Interviewer: An asparagine in a loop of the target, a Cupin type-2 domain-containing protein from Bacillus, meets both chains of our antibody Fv.

The target is: MELMIANIPGNGGEMLFHKHRNEQIGICISGGYDMTIEGFTEKMEFGTTYFCDPKEDHGAINPKPEASKSINLFFPPRYNRLKPKAPKVKK

The starting antibody is: VH: EVQLVESGGGLVQPGGSLRLSCVASGFTFSKYIMNWVRQAPGKGLEWLSYISYLSDYIYYADSVKGRFTISRDNAKNSMYLQMNSLRAEDTAVYYCVRDAYRLLSGSSDNNPRSWGQGTLVTVSS VL: DIVMTQSPLSLPVTPGEPASISCRSSQSLLINGNNFLDWYLQKPGQSPQLLIYLASNRVSGVPDRFSGSGSGTDFTLKISRVEAEDVGVYYCMQSLNVTTFGQGTRLEIK

Computed backbone of the complex, before any changes:
Amino acid sequence: MELMIANIPGNGGEMLFHKHRNEQIGICISGGYDMTIEGFTEKMEFGTTYFCDPKEDHGAINPKPEASKSINLFFPPRYNRLKPKAPKVKK
Amino acid sequence: EVQLVESGGGLVQPGGSLRLSCVASGFTFSKYIMNWVRQAPGKGLEWLSYISYLSDYIYYADSVKGRFTISRDNAKNSMYLQMNSLRAEDTAVYYCVRDAYRLLSGSSDNNPRSWGQGTLVTVSS
Amino acid sequence: DIVMTQSPLSLPVTPGEPASISCRSSQSLLINGNNFLDWYLQKPGQSPQLLIYLASNRVSGVPDRFSGSGSGTDFTLKISRVEAEDVGVYYCMQSLNVTTFGQGTRLEIK
Repeated sequence: MELMIANIPGNGGEMLFHKHRNEQIGICISGGYDMTIEGFTEKMEFGTTYFCDPKEDHGAINPKPEASKSINLFFPPRYNRLKPKAPKVKK
Repeated sequence: EVQLVESGGGLVQPGGSLRLSCVASGFTFSKYIMNWVRQAPGKGLEWLSYISYLSDYIYYADSVKGRFTISRDNAKNSMYLQMNSLRAEDTAVYYCVRDAYRLLSGSSDNNPRSWGQGTLVTVSS
Repeated sequence: DIVMTQSPLSLPVTPGEPASISCRSSQSLLINGNNFLDWYLQKPGQSPQLLIYLASNRVSGVPDRFSGSGSGTDFTLKISRVEAEDVGVYYCMQSLNVTTFGQGTRLEIK
């Protein structure tokens, strides 16, 4: 699991559409923004939580003047900066 | 080429009304936050109003709140400012301003803020 | 509201000499390594024209004699050699939140 805090600037700050193999859970903790996942857009406000399945296309735009923050959890982590993955156990 | 063309300015008596229009071209209008900004003769710049790309967030400066109404029509690439109960101190050049398009990761895809040429509103007896 | 404060408000300059304009914000303008501070020039009779965005990036076509620097709350616009065409009012403007402007600095040729 990886945890990342995203800071989305106000006045139309945008995170471009992208996808990744990781599952992602996002929680808006301040401000607000429009999150679009596979063509469906939801408003993120304090406490709003979203889920992205692997390889779902997603992006965000902040329509408010204030910056917005979210907590994002990734399963597995997006970066492997630790030791190589443990060997798989034979069943 | 980005273009913003304001219209609808003119001479109006105190207490009167005017509607300003801004027609946009050269960019995808529906992706951008839009603003109105004014400048009284010999004075600095004053932000007046903000409208989000879906019109779901609208903000006004205290000096115009309750008298001015911003709106947009994305199908017509147009933004409007309805000005009611005009006062002498509303005399100014009014600018249509497209806000910057900002990417969290990018410098090369950022489009800086763009301004129209302005339209003069004179409120006088 | 983020208050933007410029100094000086009047700047008479001899042609060929450098000029420097200071801008301070009441809050940090830094998010994710970017400073949301722009510099504009309004030449007489014209609308404001963008010179510098994100504190230090010169717009295409703006002469190299213009440079922007600073971070957080303190920003500077420098003109290395003032020319007659540089006359006008310079504004700093924050774009982190609802836009606010500095008071303007009037640059004039002595």

How should we read the rounds?

Designer: Every structure and outcome here is computed, and none is measured. Antibody residues carry HC or LC, for heavy or light chain; the rest are the target's. Numbering is sequential along each chain.

Interviewer: Does LC Asn97His help or hurt?

Designer: Neither, by prediction, so the start remains the running best. Histidine keeps the backbone hydrogen bond to Asn11 and the contact with Glu66, and reaches Pro65 without evident benefit.

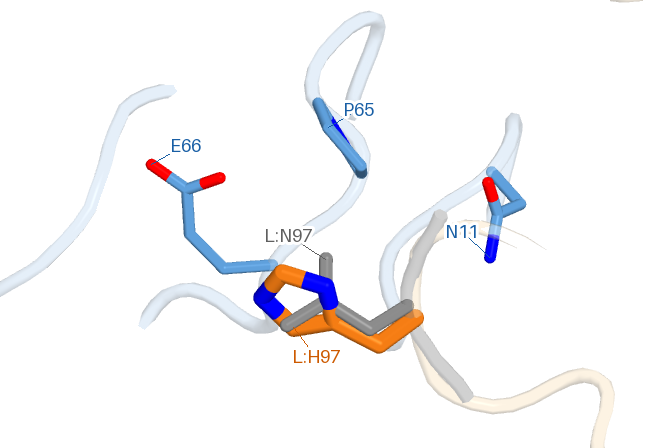
LC Asn97His near Asn11, Pro65 and Glu66, with the old side chain gray, the new orange and target residues blue. Dashes in these pictures mark polar contacts in a single prediction; some don't hold up in repeat predictions, and the text doesn't count them.

Interviewer: How does HC Tyr101Asp with HC Leu103Tyr fare?

Designer: Worse, with no reliable pose predicted. The original tyrosine hydrogen-bonds to Glu14, and the leucine lies against Glu14 and Leu16. Aspartate may repel Glu14, though either replacement could be responsible.

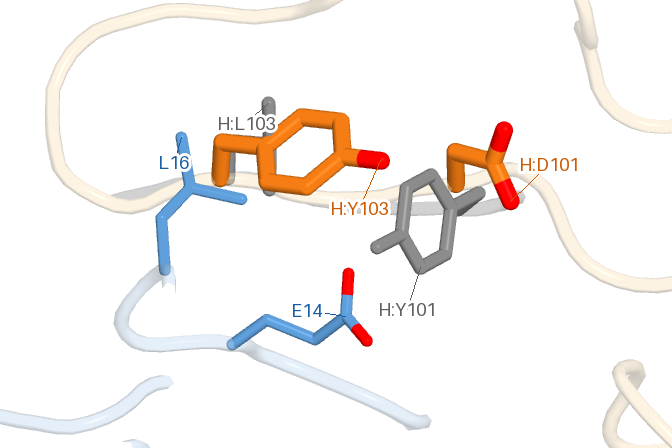
HC Tyr101Asp and HC Leu103Tyr near Glu14 and Leu16.

Interviewer: With HC Tyr57Ala and HC Leu104Pro, is binding tightened or loosened?

Designer: Loosened, the prediction suggests, and the pose is uncertain. The tyrosine covers Pro63 and Lys64, while the leucine touches Pro9 and Met15 and pairs backbones with Glu14. Proline lacks an amide hydrogen and could disrupt that pairing.

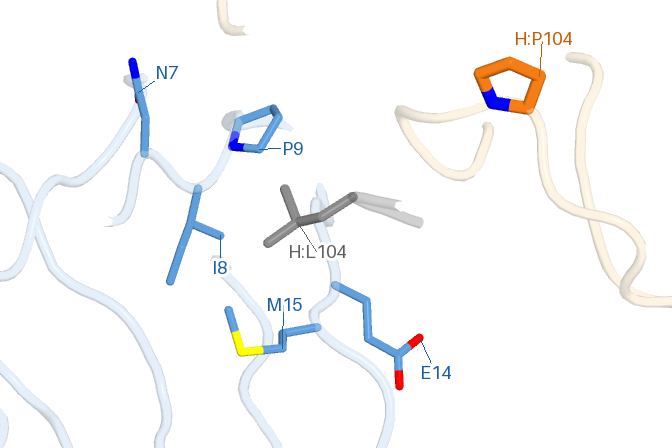
HC Leu104Pro laid onto the earlier pose, near Pro9, Glu14 and Met15.

Interviewer: Do HC Tyr53Gly, HC Tyr57Ser and HC Tyr59Asn help or hurt?

Designer: They are predicted to hurt, leaving no dependable pose. The rings cover Ile61 and Pro63 through Pro65, and HC Tyr53 hydrogen-bonds to Asp34. Small residues probably leave that surface bare.

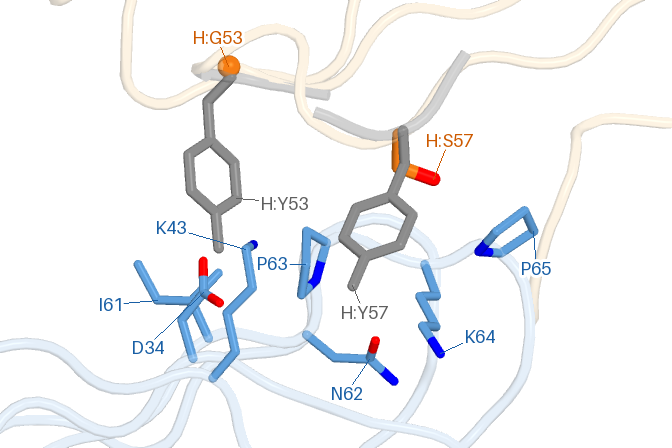
HC Tyr53Gly and HC Tyr57Ser laid onto the earlier pose, near Asp34, Ile61 and Pro63.

Interviewer: How does HC Tyr101Arg with LC Asn97Ser fare?

Designer: Better in the prediction, making it the running best. Arginine turns a hydrogen bond with Glu14 into a salt bridge. Serine gives up Glu66 but keeps the backbone bond to Asn11. Charge pairing is a plausible cause, though it is not isolated.

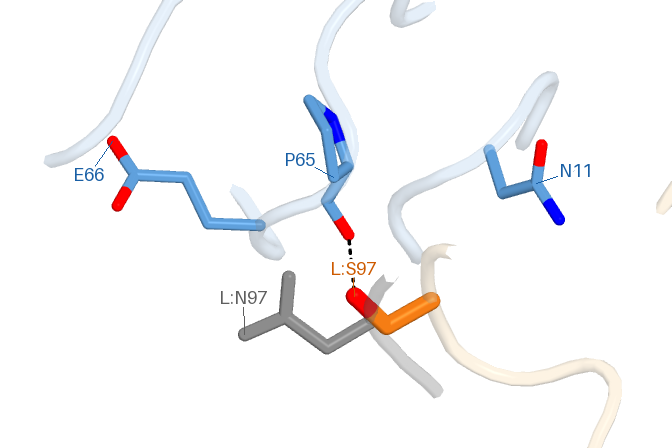
LC Asn97Ser near Asn11, Pro65 and Glu66.

Interviewer: Do HC Leu54Pro, HC Arg113Tyr and LC Ser95Pro tighten or loosen binding?

Designer: They loosen it, as modelled. The LC proline makes a backbone bond to Asn11, which serine only grazes, and neither HC position has a steady contact before or after. However, HC Tyr53 loses its Asp34 bond and Pro63 contact, perhaps because the adjacent proline distorts its loop.

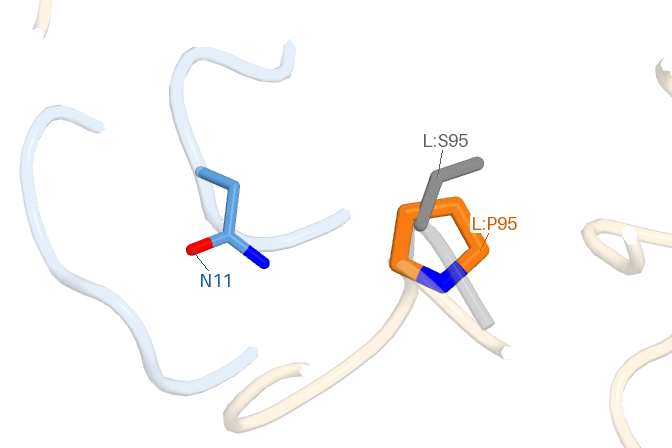
LC Ser95Pro near Asn11, with the old binder laid onto the new pose.

Interviewer: Do HC Tyr57Ile and HC Leu103Met help or hurt?

Designer: They hurt, and the predicted pose is unreliable. Isoleucine may cover Pro63 and Lys64 less well than a flat ring, but methionine also replaces the leucine touching Leu16, so the cause stays open.

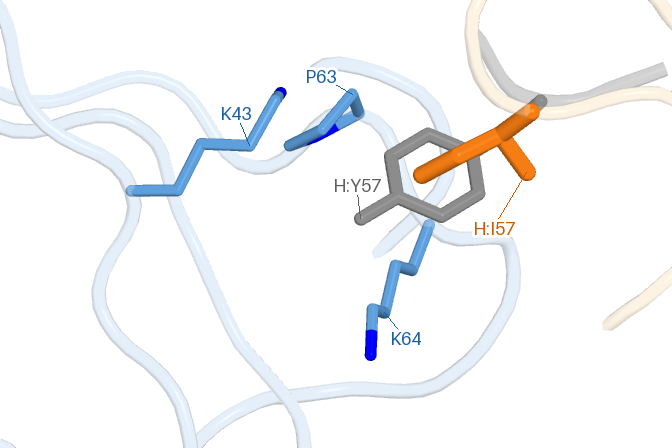
HC Tyr57Ile near Lys43, Pro63 and Lys64.

Interviewer: How do HC Leu103Met, LC Ser95Lys and LC Val98Tyr fare?

Designer: Far worse, with no trustworthy pose computed. The originals touch Leu16, brush Asn11 and rest on Pro65, respectively. The larger LC side chains may crowd those target loops.

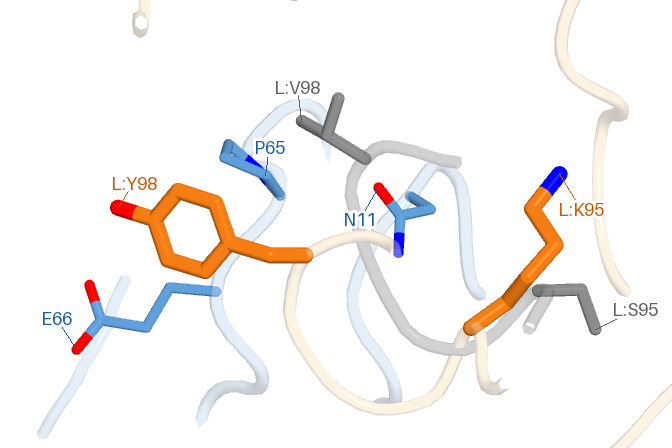
LC Ser95Lys and LC Val98Tyr near Asn11, Pro65 and Glu66.

Interviewer: With HC Arg101Lys and LC Ile31His, is binding tightened or loosened?

Designer: Loosened, by prediction, with the pose unresolved. Lysine keeps the charge but may meet Glu14 differently, and histidine may suit Asn7 and Pro9 less than the nonpolar isoleucine does.

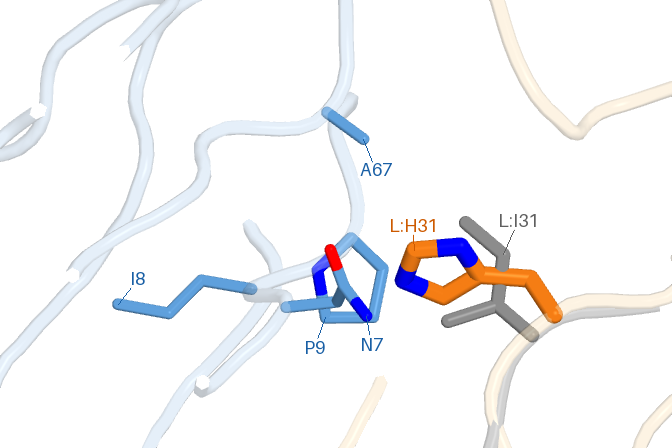
LC Ile31His near Asn7 and Pro9.

Interviewer: Do HC Tyr50Arg, LC Leu96Phe and LC Thr99Arg help or hurt?

Designer: They hurt badly in the model, which finds no convincing pose. The tyrosine contacts Asn11, Lys64 and Pro65 and hydrogen-bonds to the Pro63 backbone. Both original LC residues only skim the target, so suspicion falls on losing the tyrosine.

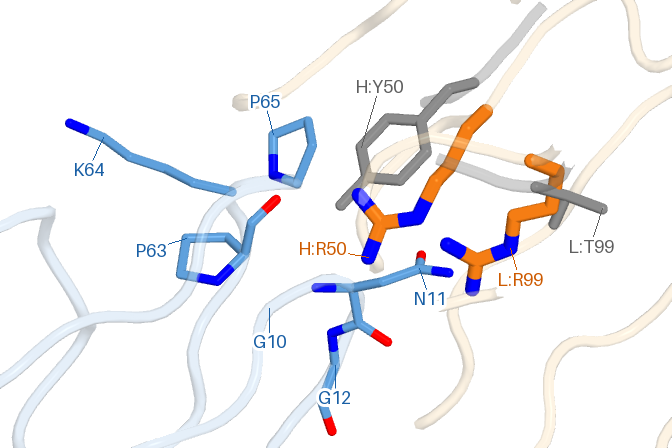
HC Tyr50Arg and LC Thr99Arg laid onto the earlier pose, near Asn11, Pro63 and Pro65.

Interviewer: How does HC Tyr50Arg fare alone?

Designer: Far worse, again without a reliable predicted pose, so this replacement is enough to do the damage. A flexible cation near Lys64 presumably cannot stand in for a ring seated between Asn11 and Pro65.

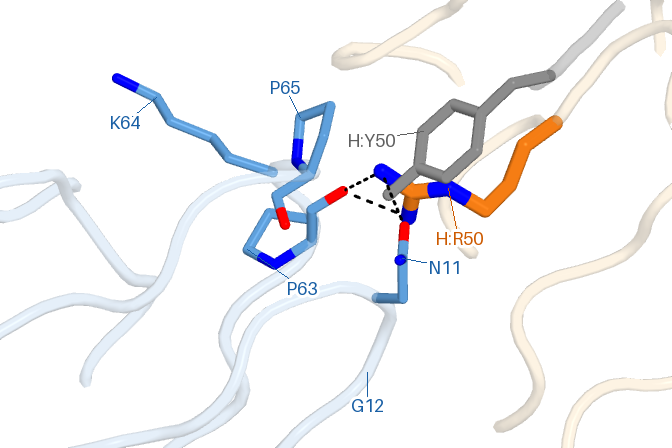
HC Tyr50Arg near Asn11, Pro63, Lys64 and Pro65.

Interviewer: With HC Arg102Ile, is binding tightened or loosened?

Designer: Tightened, as computed, and this becomes the running best. Arginine's hydrogen bonds to the backbone of Gly10, Asn11 and Gly12 disappear, leaving the backbone pairing with Glu14. The contacts don't explain the gain, though a beta-branched residue may favor a strand-like shape.

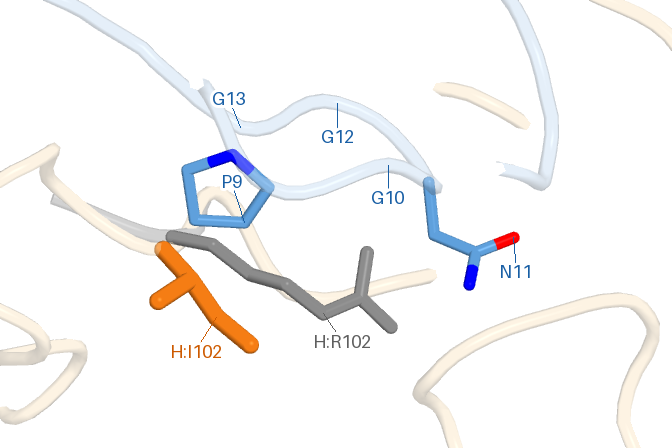
HC Arg102Ile near Gly10, Asn11 and Gly12.

Interviewer: Do HC Tyr53His and HC Arg101Ser help or hurt?

Designer: They are predicted to hurt greatly. Histidine keeps Ile61 but loses Asp34 and Pro63. Serine forfeits the Glu14 salt bridge, and HC Ile102 loses its backbone bond there. Two anchors seem to weaken together.

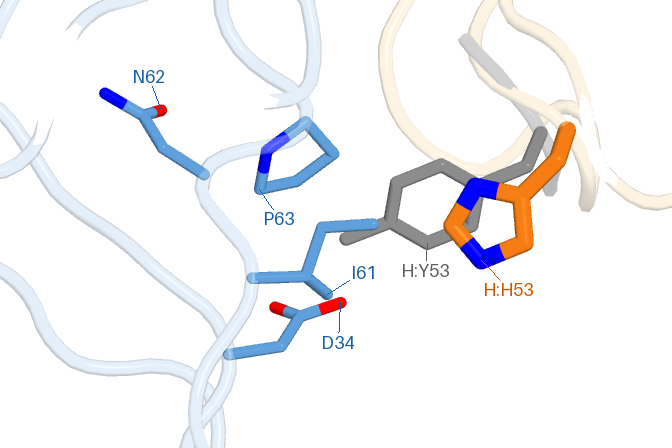
HC Tyr53His near Asp34, Ile61 and Pro63.

Interviewer: How do HC Tyr53Leu, HC Leu103Met and HC Leu104Tyr fare?

Designer: Worse, as modelled. Methionine preserves the Glu14 and Leu16 contacts, and the new tyrosine adds Ala6 and Asn7. But HC Leu53 holds only Ile61, and losing Asp34 and Pro63 may outweigh those additions.

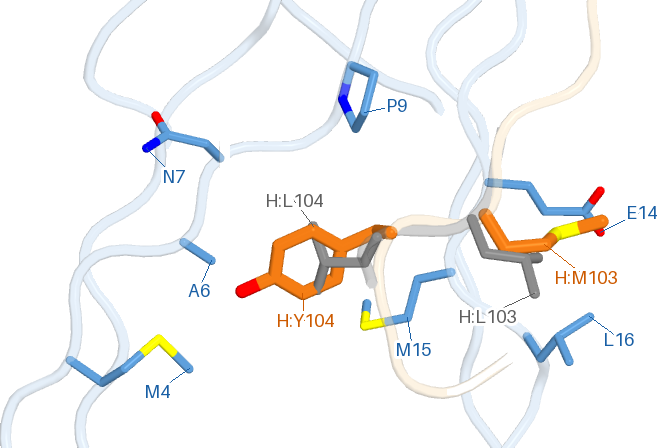
HC Leu103Met and HC Leu104Tyr near Ala6, Asn7, Glu14 and Leu16.

Interviewer: Do HC Asp99Leu, HC Ser105Asn and LC Val98Leu tighten or loosen binding?

Designer: They tighten it, by prediction, and all join the running best. HC Leu99 settles against Asn11, which aspartate hardly reaches. LC position 98 stays on Pro65, and HC position 105 has no steady contact either way. Trading a charge for nonpolar packing may help, but the credit is shared.

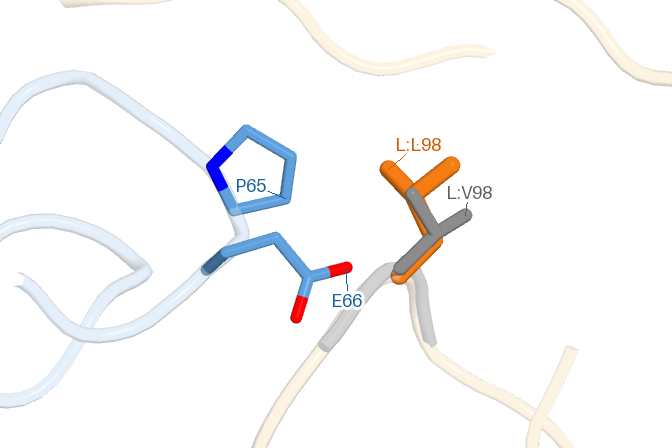
LC Val98Leu near Pro65 and Glu66.

Interviewer: Do HC Leu103Val and LC Ile31Leu help or hurt?

Designer: They help in the model, and both are carried forward. Valine keeps Leu16 while releasing Glu14, and LC Leu31 touches Pro9 as well as Asn7. HC Asn105 now meets Met15 and hydrogen-bonds to the Leu16 backbone, possibly because the smaller valine lets the loop settle.

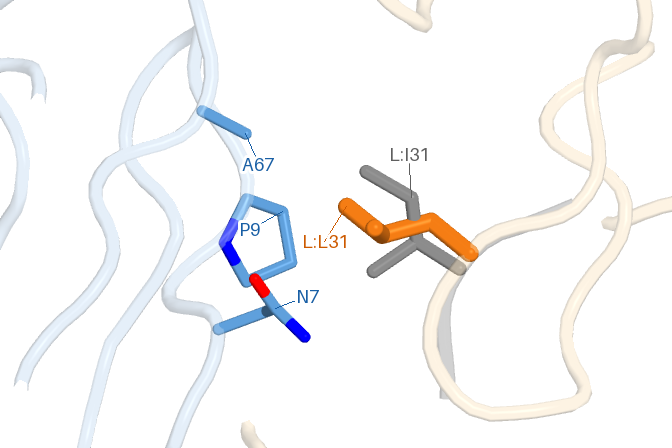
LC Ile31Leu near Asn7, Pro9 and Ala67.

Interviewer: How does HC Tyr59Gln with HC Leu99Val fare?

Designer: Worse, by prediction. Glutamine scarcely reaches Pro65, where the ring rests. Valine still touches Asn11, but LC Ser97 loses its backbone bond to that residue.

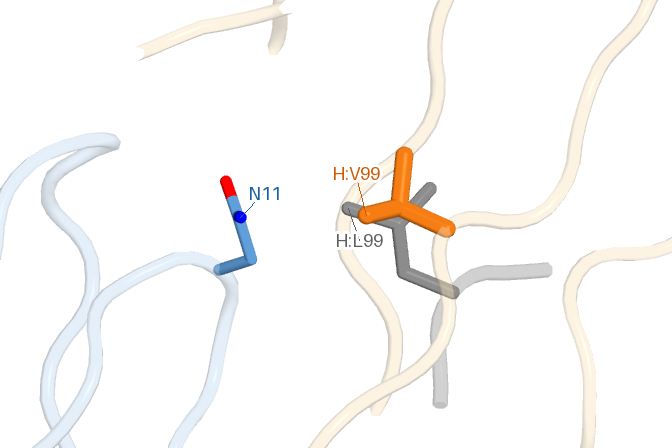
HC Leu99Val near Asn11.

Interviewer: With HC Tyr59Gln and LC Asn32Asp, is binding tightened or loosened?

Designer: Loosened, as computed. Aspartate hydrogen-bonds to Asn7 and lies against it, replacing a bond to its backbone. The Pro65 packing and the LC Ser97 bond fade again, which implicates the shared glutamine without proving it.

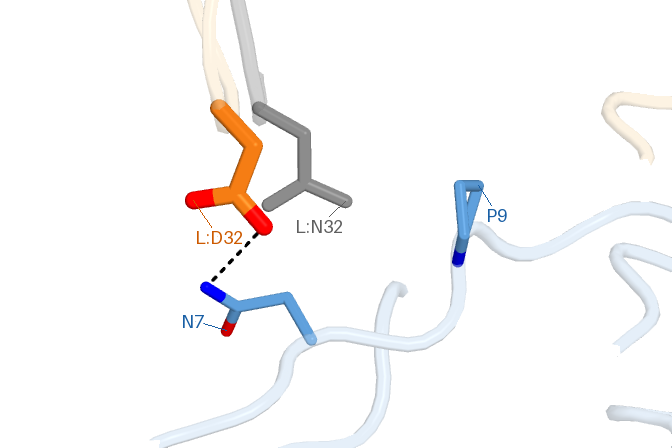
LC Asn32Asp near Asn7 and Pro9.

Interviewer: Which design is best overall?

Designer: The one carrying HC Asp99Leu, Tyr101Arg, Arg102Ile, Leu103Val and Ser105Asn, with LC Ile31Leu, Asn97Ser and Val98Leu. It is predicted to be far better than the start, with a confidently modelled interface.

Its sequence is: VH: EVQLVESGGGLVQPGGSLRLSCVASGFTFSKYIMNWVRQAPGKGLEWLSYISYLSDYIYYADSVKGRFTISRDNAKNSMYLQMNSLRAEDTAVYYCVRLARIVLNGSSDNNPRSWGQGTLVTVSS VL: DIVMTQSPLSLPVTPGEPASISCRSSQSLLLNGNNFLDWYLQKPGQSPQLLIYLASNRVSGVPDRFSGSGSGTDFTLKISRVEAEDVGVYYCMQSLSLTTFGQGTRLEIK

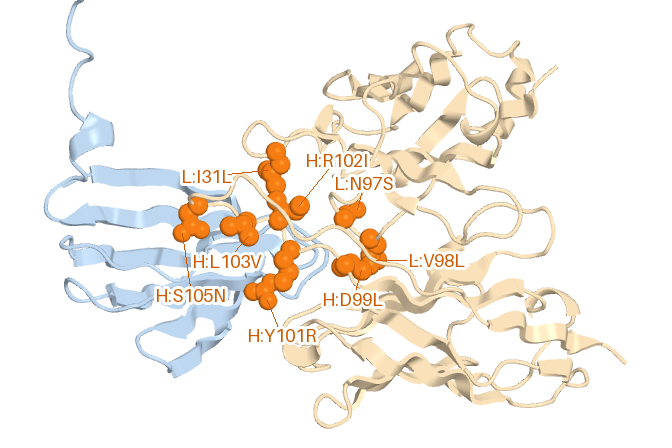
The final complex, with the target pale blue, the antibody pale orange and side chains that differ from the start as orange spheres.

Interviewer: What does this target want from a binder?

Designer: The predictions favor tyrosines at HC 50, 53, 57 and 59, covering Ile61 and Pro63 through Pro65, with HC Tyr53 bonding to Asp34. At Glu14 they favor a salt bridge from HC Arg101 and backbone pairing from HC Ile102 and HC Leu104, while HC Val103 and HC Asn105 meet Leu16. Leucines suit HC 99 against Asn11, LC 31 against Asn7 and Pro9, and LC 98 against Pro65. Serines at LC 95 and 97 hold Asn11 through their backbones.

The clearest thing to avoid is arginine at HC 50. Less certainly, because those replacements come in groups, the predictions disfavor removing the other three tyrosines, an acid facing Glu14, proline at HC 104, and bulky LC residues beside Asn11 and Pro65.